A binder for this site on O-acetylhomoserine sulfhydrylase / O-succinylhomoserine sulfhydrylase, from Alphaproteobacteria, must satisfy two kinds of chemistry at once. Positively charged arginines and lysine, which need polar partners, sit right beside nonpolar prolines, valines and isoleucines, which favor being covered.

Target sequence: MDYSDEHLRDVLKSTKVIACVGVSTNPVRPSYYVARYLTLKGYTVIGVNPGHAGKTLFGQTIAASLSDIPDTANVDMVDIFRRPEAVPGIVDEAIATLPHLRTIWMQIGVIHAEAAQKAESAGLTVIQNRCPKIEYQRLFGELRMGGFNTGVISSKL

Starting minibinder, 63 residues: MRDLTDAELATGIIFGDTDEEAIAKARELFRHRGLPFDPDDPEDIEQLERIFEALAEEIVKNR

All structures and effects on binding here are computed, so treat them as reasonable guesses rather than measurements.

At the start, the binder's helix 1, the following loop and helix 2 gather around target R29, while helix 3 stretches from target P27 to target R130. Residues belong to the binder unless marked as the target's. Each candidate is built on the running best, initially the starting design.

## Candidate 1: D19P and E53R

D19 in helix 2 hydrogen-bonds to target N26 and forms a salt bridge with target R29. E53 in helix 3 pairs with target K133 and rests against target I134. With D19P and E53R in place, predicted binding falls sharply, and both are dropped.

No reliable bound arrangement emerges. Proline removes one negative charge and arginine reverses another, which probably suits this positive surface poorly.

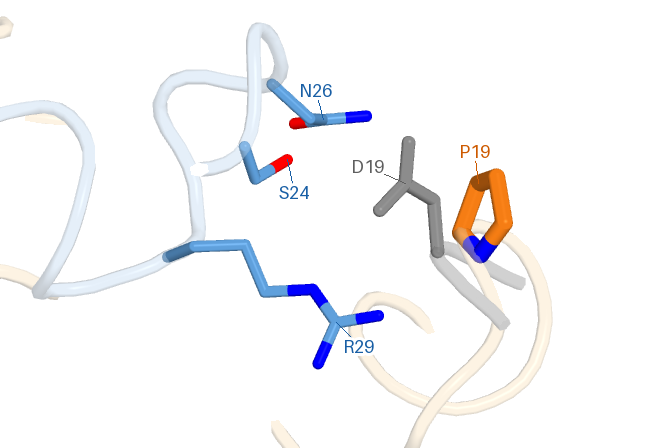
D19P overlaid on the earlier pose near target S24, N26 and R29, with the old side chain gray, the new one orange and target residues blue. These views use one predicted model apiece and draw its polar contacts as dashes; the text goes by what most predictions agree on, which may be fewer bonds.

## Candidate 2: G16S and V60A

Loop residue G16 hydrogen-bonds to target R29 through its backbone, and V60 in helix 3 leans on target R130. What G16S and V60A do, basically, is leave predicted binding about as it was, so neither is kept.

S16 preserves the backbone bond, A60 makes one to target N129, and D17 gains a salt bridge with target R83. Lost packing at target F81 and I108 may offset these gains.

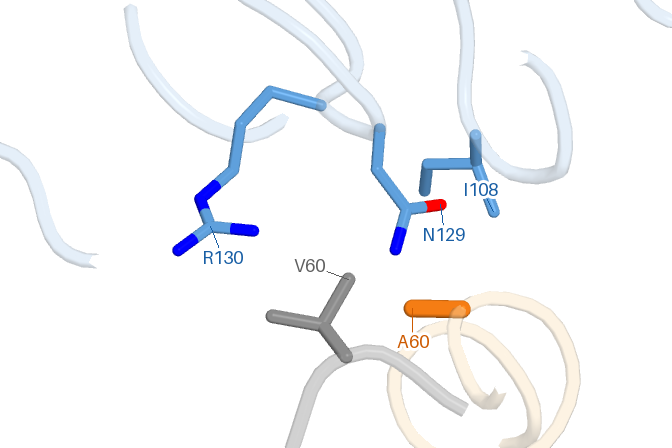
V60A beside target I108, N129 and R130.

## Candidate 3: I14L and D19P

I14 in helix 1 touches target P30 and makes a backbone hydrogen bond to target R29, the salt-bridge partner of D19. With I14L and D19P, the binder is predicted to rank far below the running best, which stays.

The binder shifts. L14 still meets target P30 but loses the backbone bond, and P19 only grazes target N26 and R29. Losing the aspartate is a plausible cause, though it is not isolated.

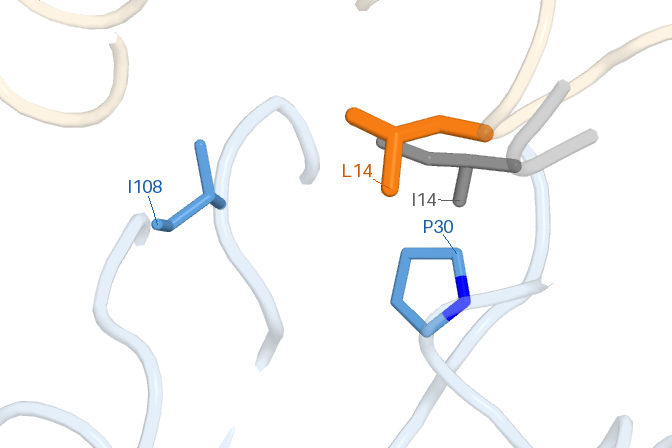
I14L beside target P30 and I108.

## Candidate 4: D19A and R63V

D19 holds target N26 and R29, whereas the terminal R63 only brushes target N129. Computed for D19A and R63V: much weaker binding to the target. The pair is discarded.

The binder cannot be placed with confidence. Alanine is comfortable in helices, so the trouble at position 19 may be the missing carboxylate, beyond any backbone strain from proline.

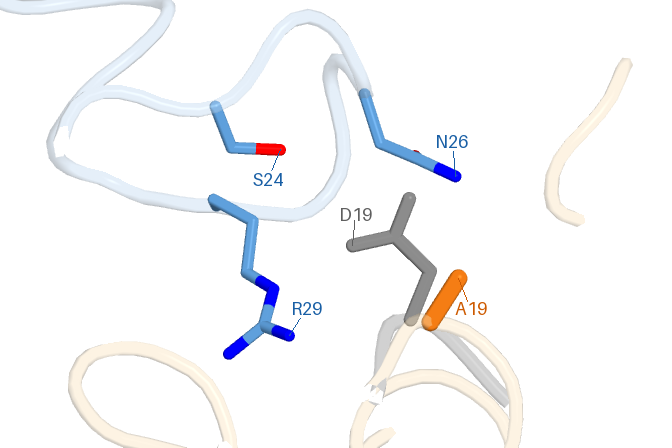
D19A overlaid on the earlier pose, with target S24, N26 and R29.

## Candidate 5: I23W and D41Y

I23 in helix 2 lies against target V28, and loop residue D41 has no lasting target contact. Here's the takeaway for I23W and D41Y: predicted binding deteriorates badly, so neither stays.

W23 keeps the contact with target V28 and adds packing and a hydrogen bond to target N26. These contacts do not explain the loss; either bulky ring might disturb the binder's own fold.

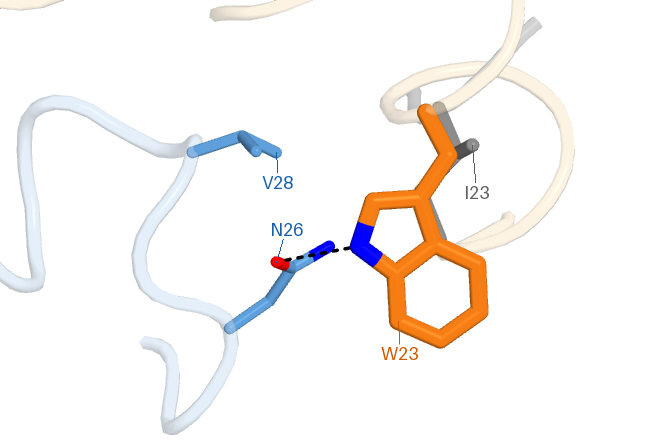
I23W beside target N26 and V28.

## Candidate 6: T18W and V60Q

The loop backbone at T18 hydrogen-bonds to target R29, while V60 meets target R130. With T18W and V60Q in place, modelled binding falls steeply, and the running best is unchanged.

There is no trustworthy complex to inspect. Tryptophan might crowd the loop around target R29, or glutamine might fit poorly beside target R130.

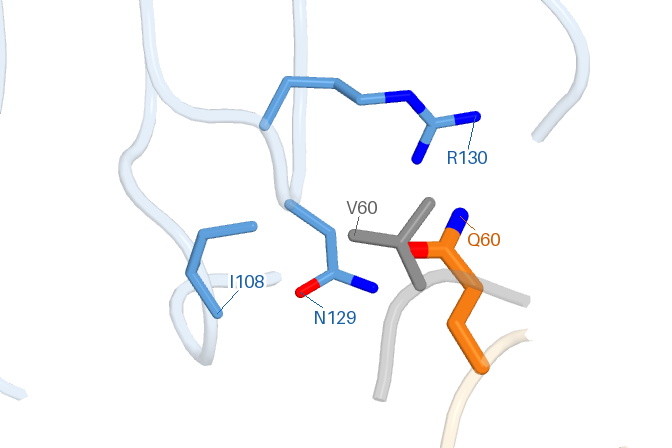
V60Q overlaid on the earlier pose, with target I108, N129 and R130.

## Candidate 7: I45L and V60A

In helix 3, I45 covers target P27 and V28, and V60 contacts target R130. What I45L and V60A do is boost predicted binding, making this the running best.

L45 keeps both partners, A60 forms a backbone hydrogen bond to target N129, and R63 reaches target I111, although A56 leaves target I108. Leucine and alanine favor helices more than the beta-branched residues they replace, which may help. V60A gives no gain alongside G16S, hinting at a role for L45 without proving it.

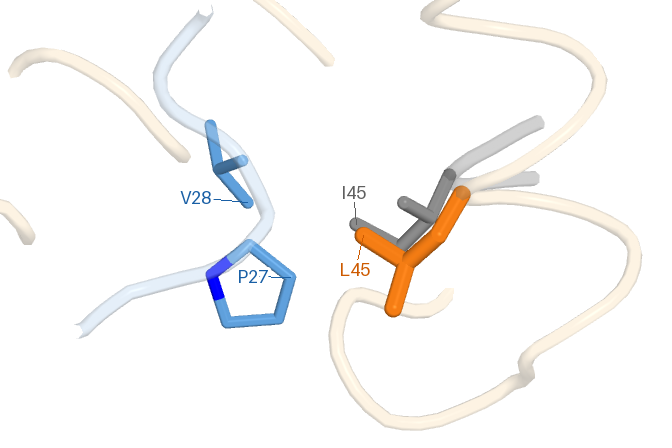
I45L beside target P27 and V28.

## Candidate 8: I13V and I14L

In helix 1, I13 touches target V28 and bonds through its backbone to target R29, while I14 sits on target P30. With I13V and I14L, the binder is expected to rank alongside the running best, and neither is adopted.

Both residues keep their contacts, though F52 loses target Y33. These positions seem to tolerate modest changes in nonpolar shape.

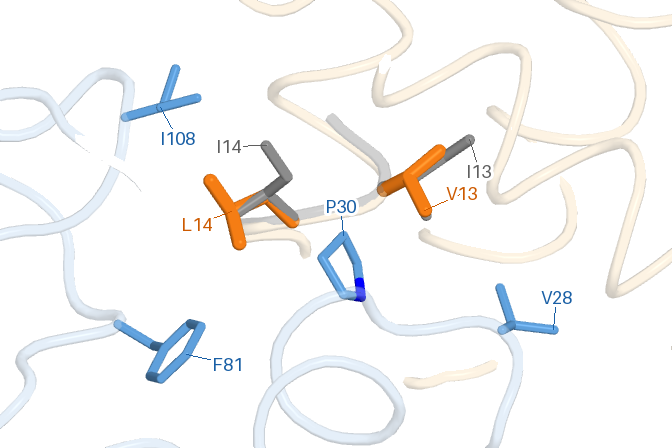
I13V and I14L among target V28, P30, F81 and I108.

## Candidate 9: I23T and R50E

I23 now only skims target N26 and V28, and R50 in helix 3 has no steady target partner. Computed for I23T and R50E: weaker binding, so both are set aside.

Neither new residue gains a contact, and E49 loses its salt bridge with target R36. Reversing the charge next to E49 may disturb that pairing, though threonine could also weaken helix 2.

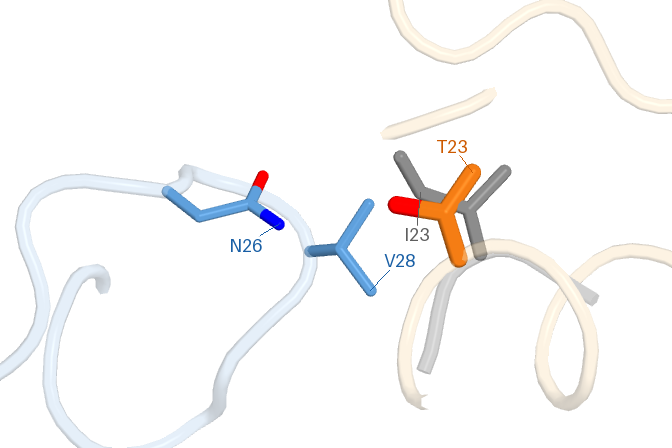
I23T beside target N26 and V28.

## Candidate 10: D19A and E53K

D19 and E53 form salt bridges with target R29 and K133, respectively. The takeaway for D19A and E53K is that predicted binding deteriorates greatly. Neither is retained.

No dependable pose is found. The likely cost is losing two acidic partners while setting a positive charge against target K133.

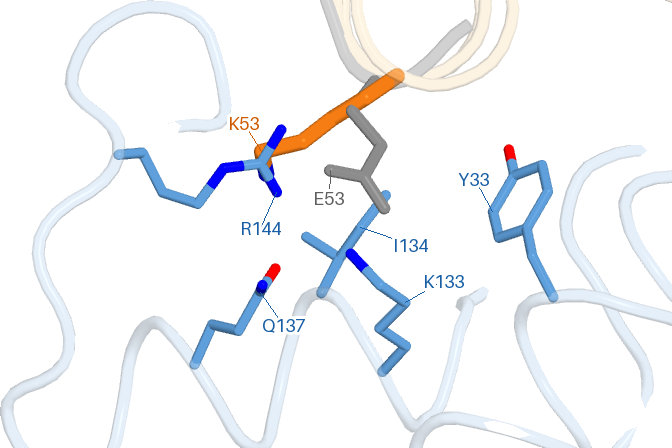
E53K overlaid on the earlier pose, near target Y33, K133 and I134.

## Candidate 11: L45I and L48M

L45 spans target P27 and V28, and L48, one turn along helix 3, also touches target V28. With L45I and L48M in place, computed binding falls, so the leucines stay.

M48 still meets target V28, but I45 reaches only target P27, and F52 loses target Y33. The leucine pair probably fits this nonpolar patch more closely.

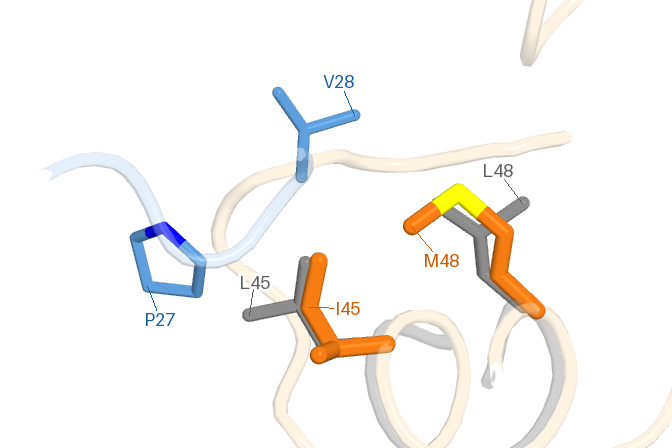
L45I and L48M beside target P27 and V28.

## Candidate 12: T11L and I14Q

In helix 1, T11 makes no consistent target contact and I14 rests on target P30. In effect, T11L and I14Q boost predicted binding, and both join the running best.

Q14 keeps that packing and adds a hydrogen bond to the backbone of target I108. L11 lightly brushes target I108 and G109, and A56 regains target I108. Glutamine plausibly helps by combining a nonpolar stem with a polar tip, although L11 may contribute too.

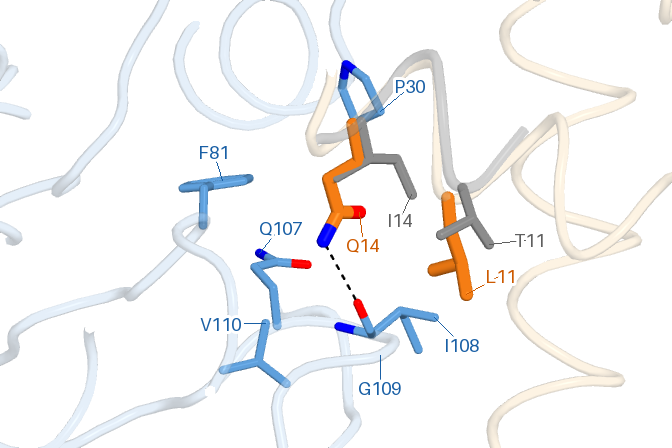
I14Q and T11L near target P30, I108 and G109.

## Candidate 13: F52L and R63Q

F52 in helix 3 now contacts target P30, and R63 lies against target M1. With F52L and R63Q, the binder is predicted to rank above the running best and takes its place.

L52 touches both target P30 and Y33, while Q63 settles against target I111 and N129. The smaller leucine may fit better, and glutamine removes a positive charge near a positive surface. Their contributions cannot be separated.

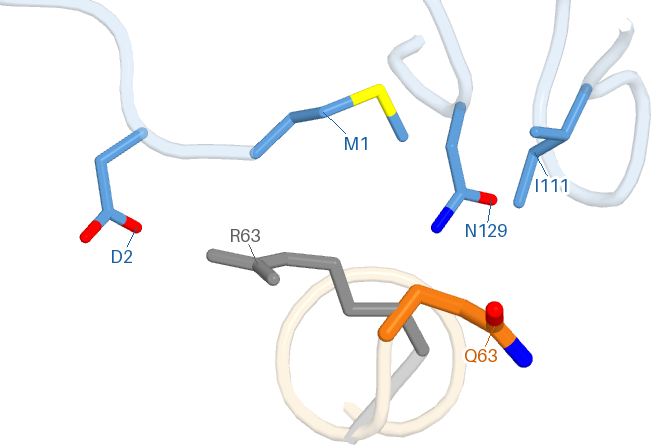
R63Q among target M1, D2, I111 and N129.

## Candidate 14: T18S and L48D

T18 offers its backbone to target R29, and L48 covers target V28. Computed for T18S and L48D: far weaker binding. Neither is carried forward.

S18 retains the backbone bond, but D48 moves to target Y33. L45 loses target V28, L52 loses target P30, and the salt bridge from E49 to target R36 breaks. A charge within this nonpolar cluster probably unsettles helix 3.

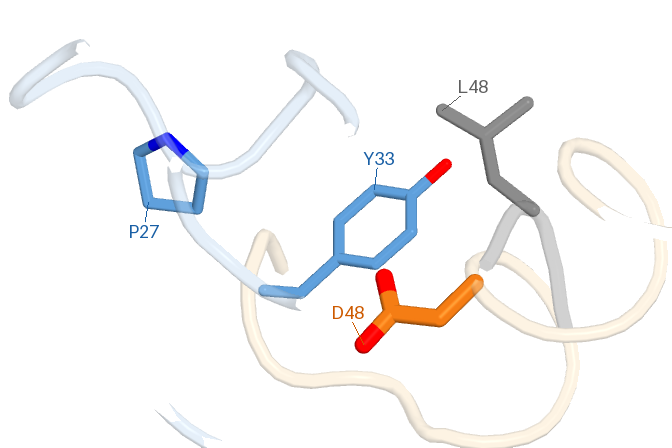
L48D near target P27 and Y33, with the old binder overlaid on the new pose.

## Candidate 15: F15S and A22I

F15 in helix 1 nestles against target R82, R83 and V110, and A22 in helix 2 touches target R29. The takeaway for F15S and A22I: modelled binding deteriorates, and both are dropped.

S15 keeps only target R83, including a backbone bond. I22 adds target V28, but I13 and T18 lose their backbone bonds to target R29. Both the missing ring and crowding around that arginine could be responsible.

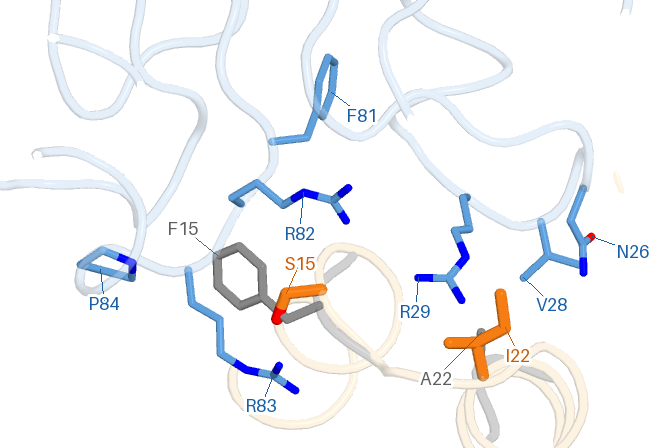
F15S and A22I near target V28, R29, R82 and R83.

## Candidate 16: Q14M and A56P

Q14 touches target P30 and hydrogen-bonds to target I108, which A56 in helix 3 also contacts. With Q14M and A56P in place, predicted binding falls, and the running best stands.

Both new residues retain their packing, but methionine loses the hydrogen bond. The binder shifts: F15 gains target F81, while E57 leaves target I134 and Q63 leaves target N129. Proline may add to the cost by bending helix 3.

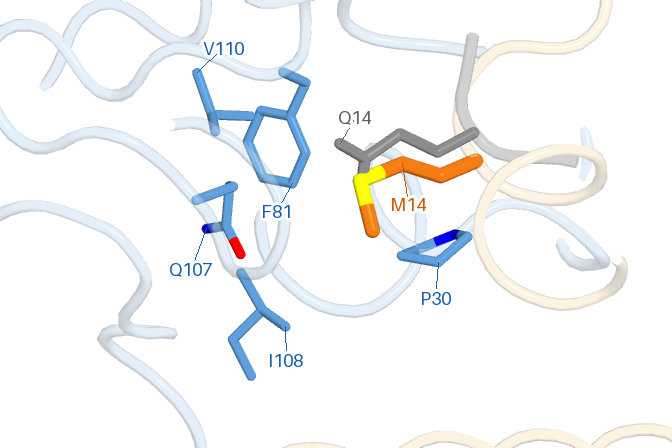
Q14M near target P30, F81 and I108.

## Candidate 17: T18I and D19S

T18 and D19 both engage target R29, and D19 also bonds to target N26. What T18I and D19S do is greatly reduce predicted binding, so neither is kept.

The bound position becomes uncertain. Serine can hydrogen-bond but lacks aspartate's charge, a likely explanation, though isoleucine may also distort the loop.

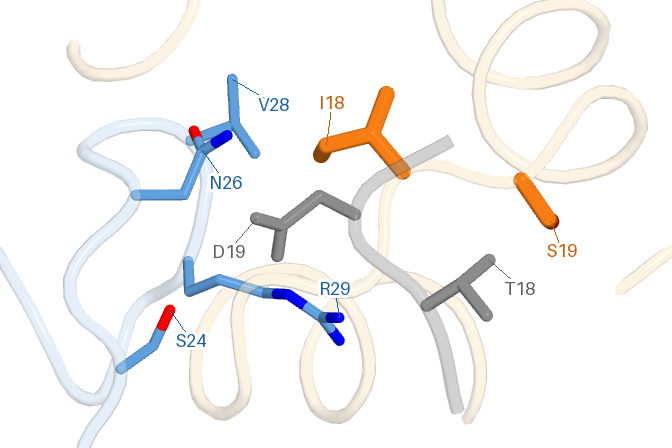
D19S and T18I overlaid on the earlier pose, near target N26, V28 and R29.

## The final design and what the target favors

Candidate 13 is the overall best, carrying T11L, I14Q, I45L, F52L, V60A and R63Q. It is predicted to bind far better than the start, with a confidently modelled interface.

Final sequence: MRDLTDAELALGIQFGDTDEEAIAKARELFRHRGLPFDPDDPEDLEQLERILEALAEEIAKNQ

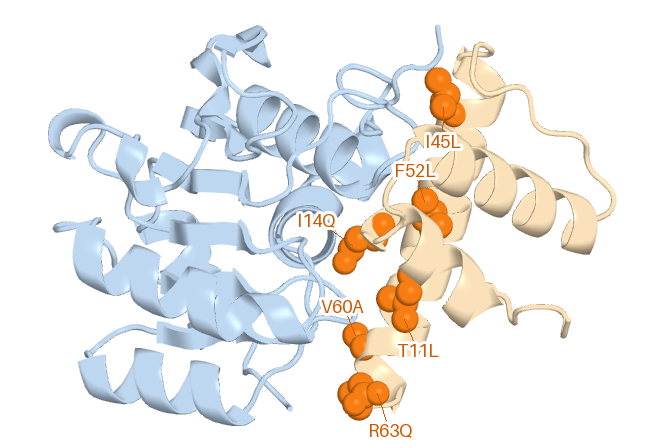
The final complex, with the target pale blue, the binder pale orange and side chains that differ from the start as orange spheres.

The predictions favor surrounding target R29 with backbone hydrogen bonds from positions 13, 16 and 18, a small residue at 22 and aspartate at 19. Every candidate lacking D19 fares far worse, though each carries a second replacement. Glutamates at 49 and 53 complement target R36 and K133.

For packing, the predictions favor leucines at 45, 48 and 52 over target P27, V28, P30 and Y33, and phenylalanine at 15 against target R82, R83 and V110. Glutamine at 14, accompanied by L11, adds a bond to the target backbone, while small A60 and neutral Q63 appear to suit the far end.

The replacements to avoid, judging from these paired predictions, are those that remove or reverse the interface's negative charges, put a charge at 48, strip the ring from 15, introduce proline into a contacting helix, or add bulk at 18, 22 or 23.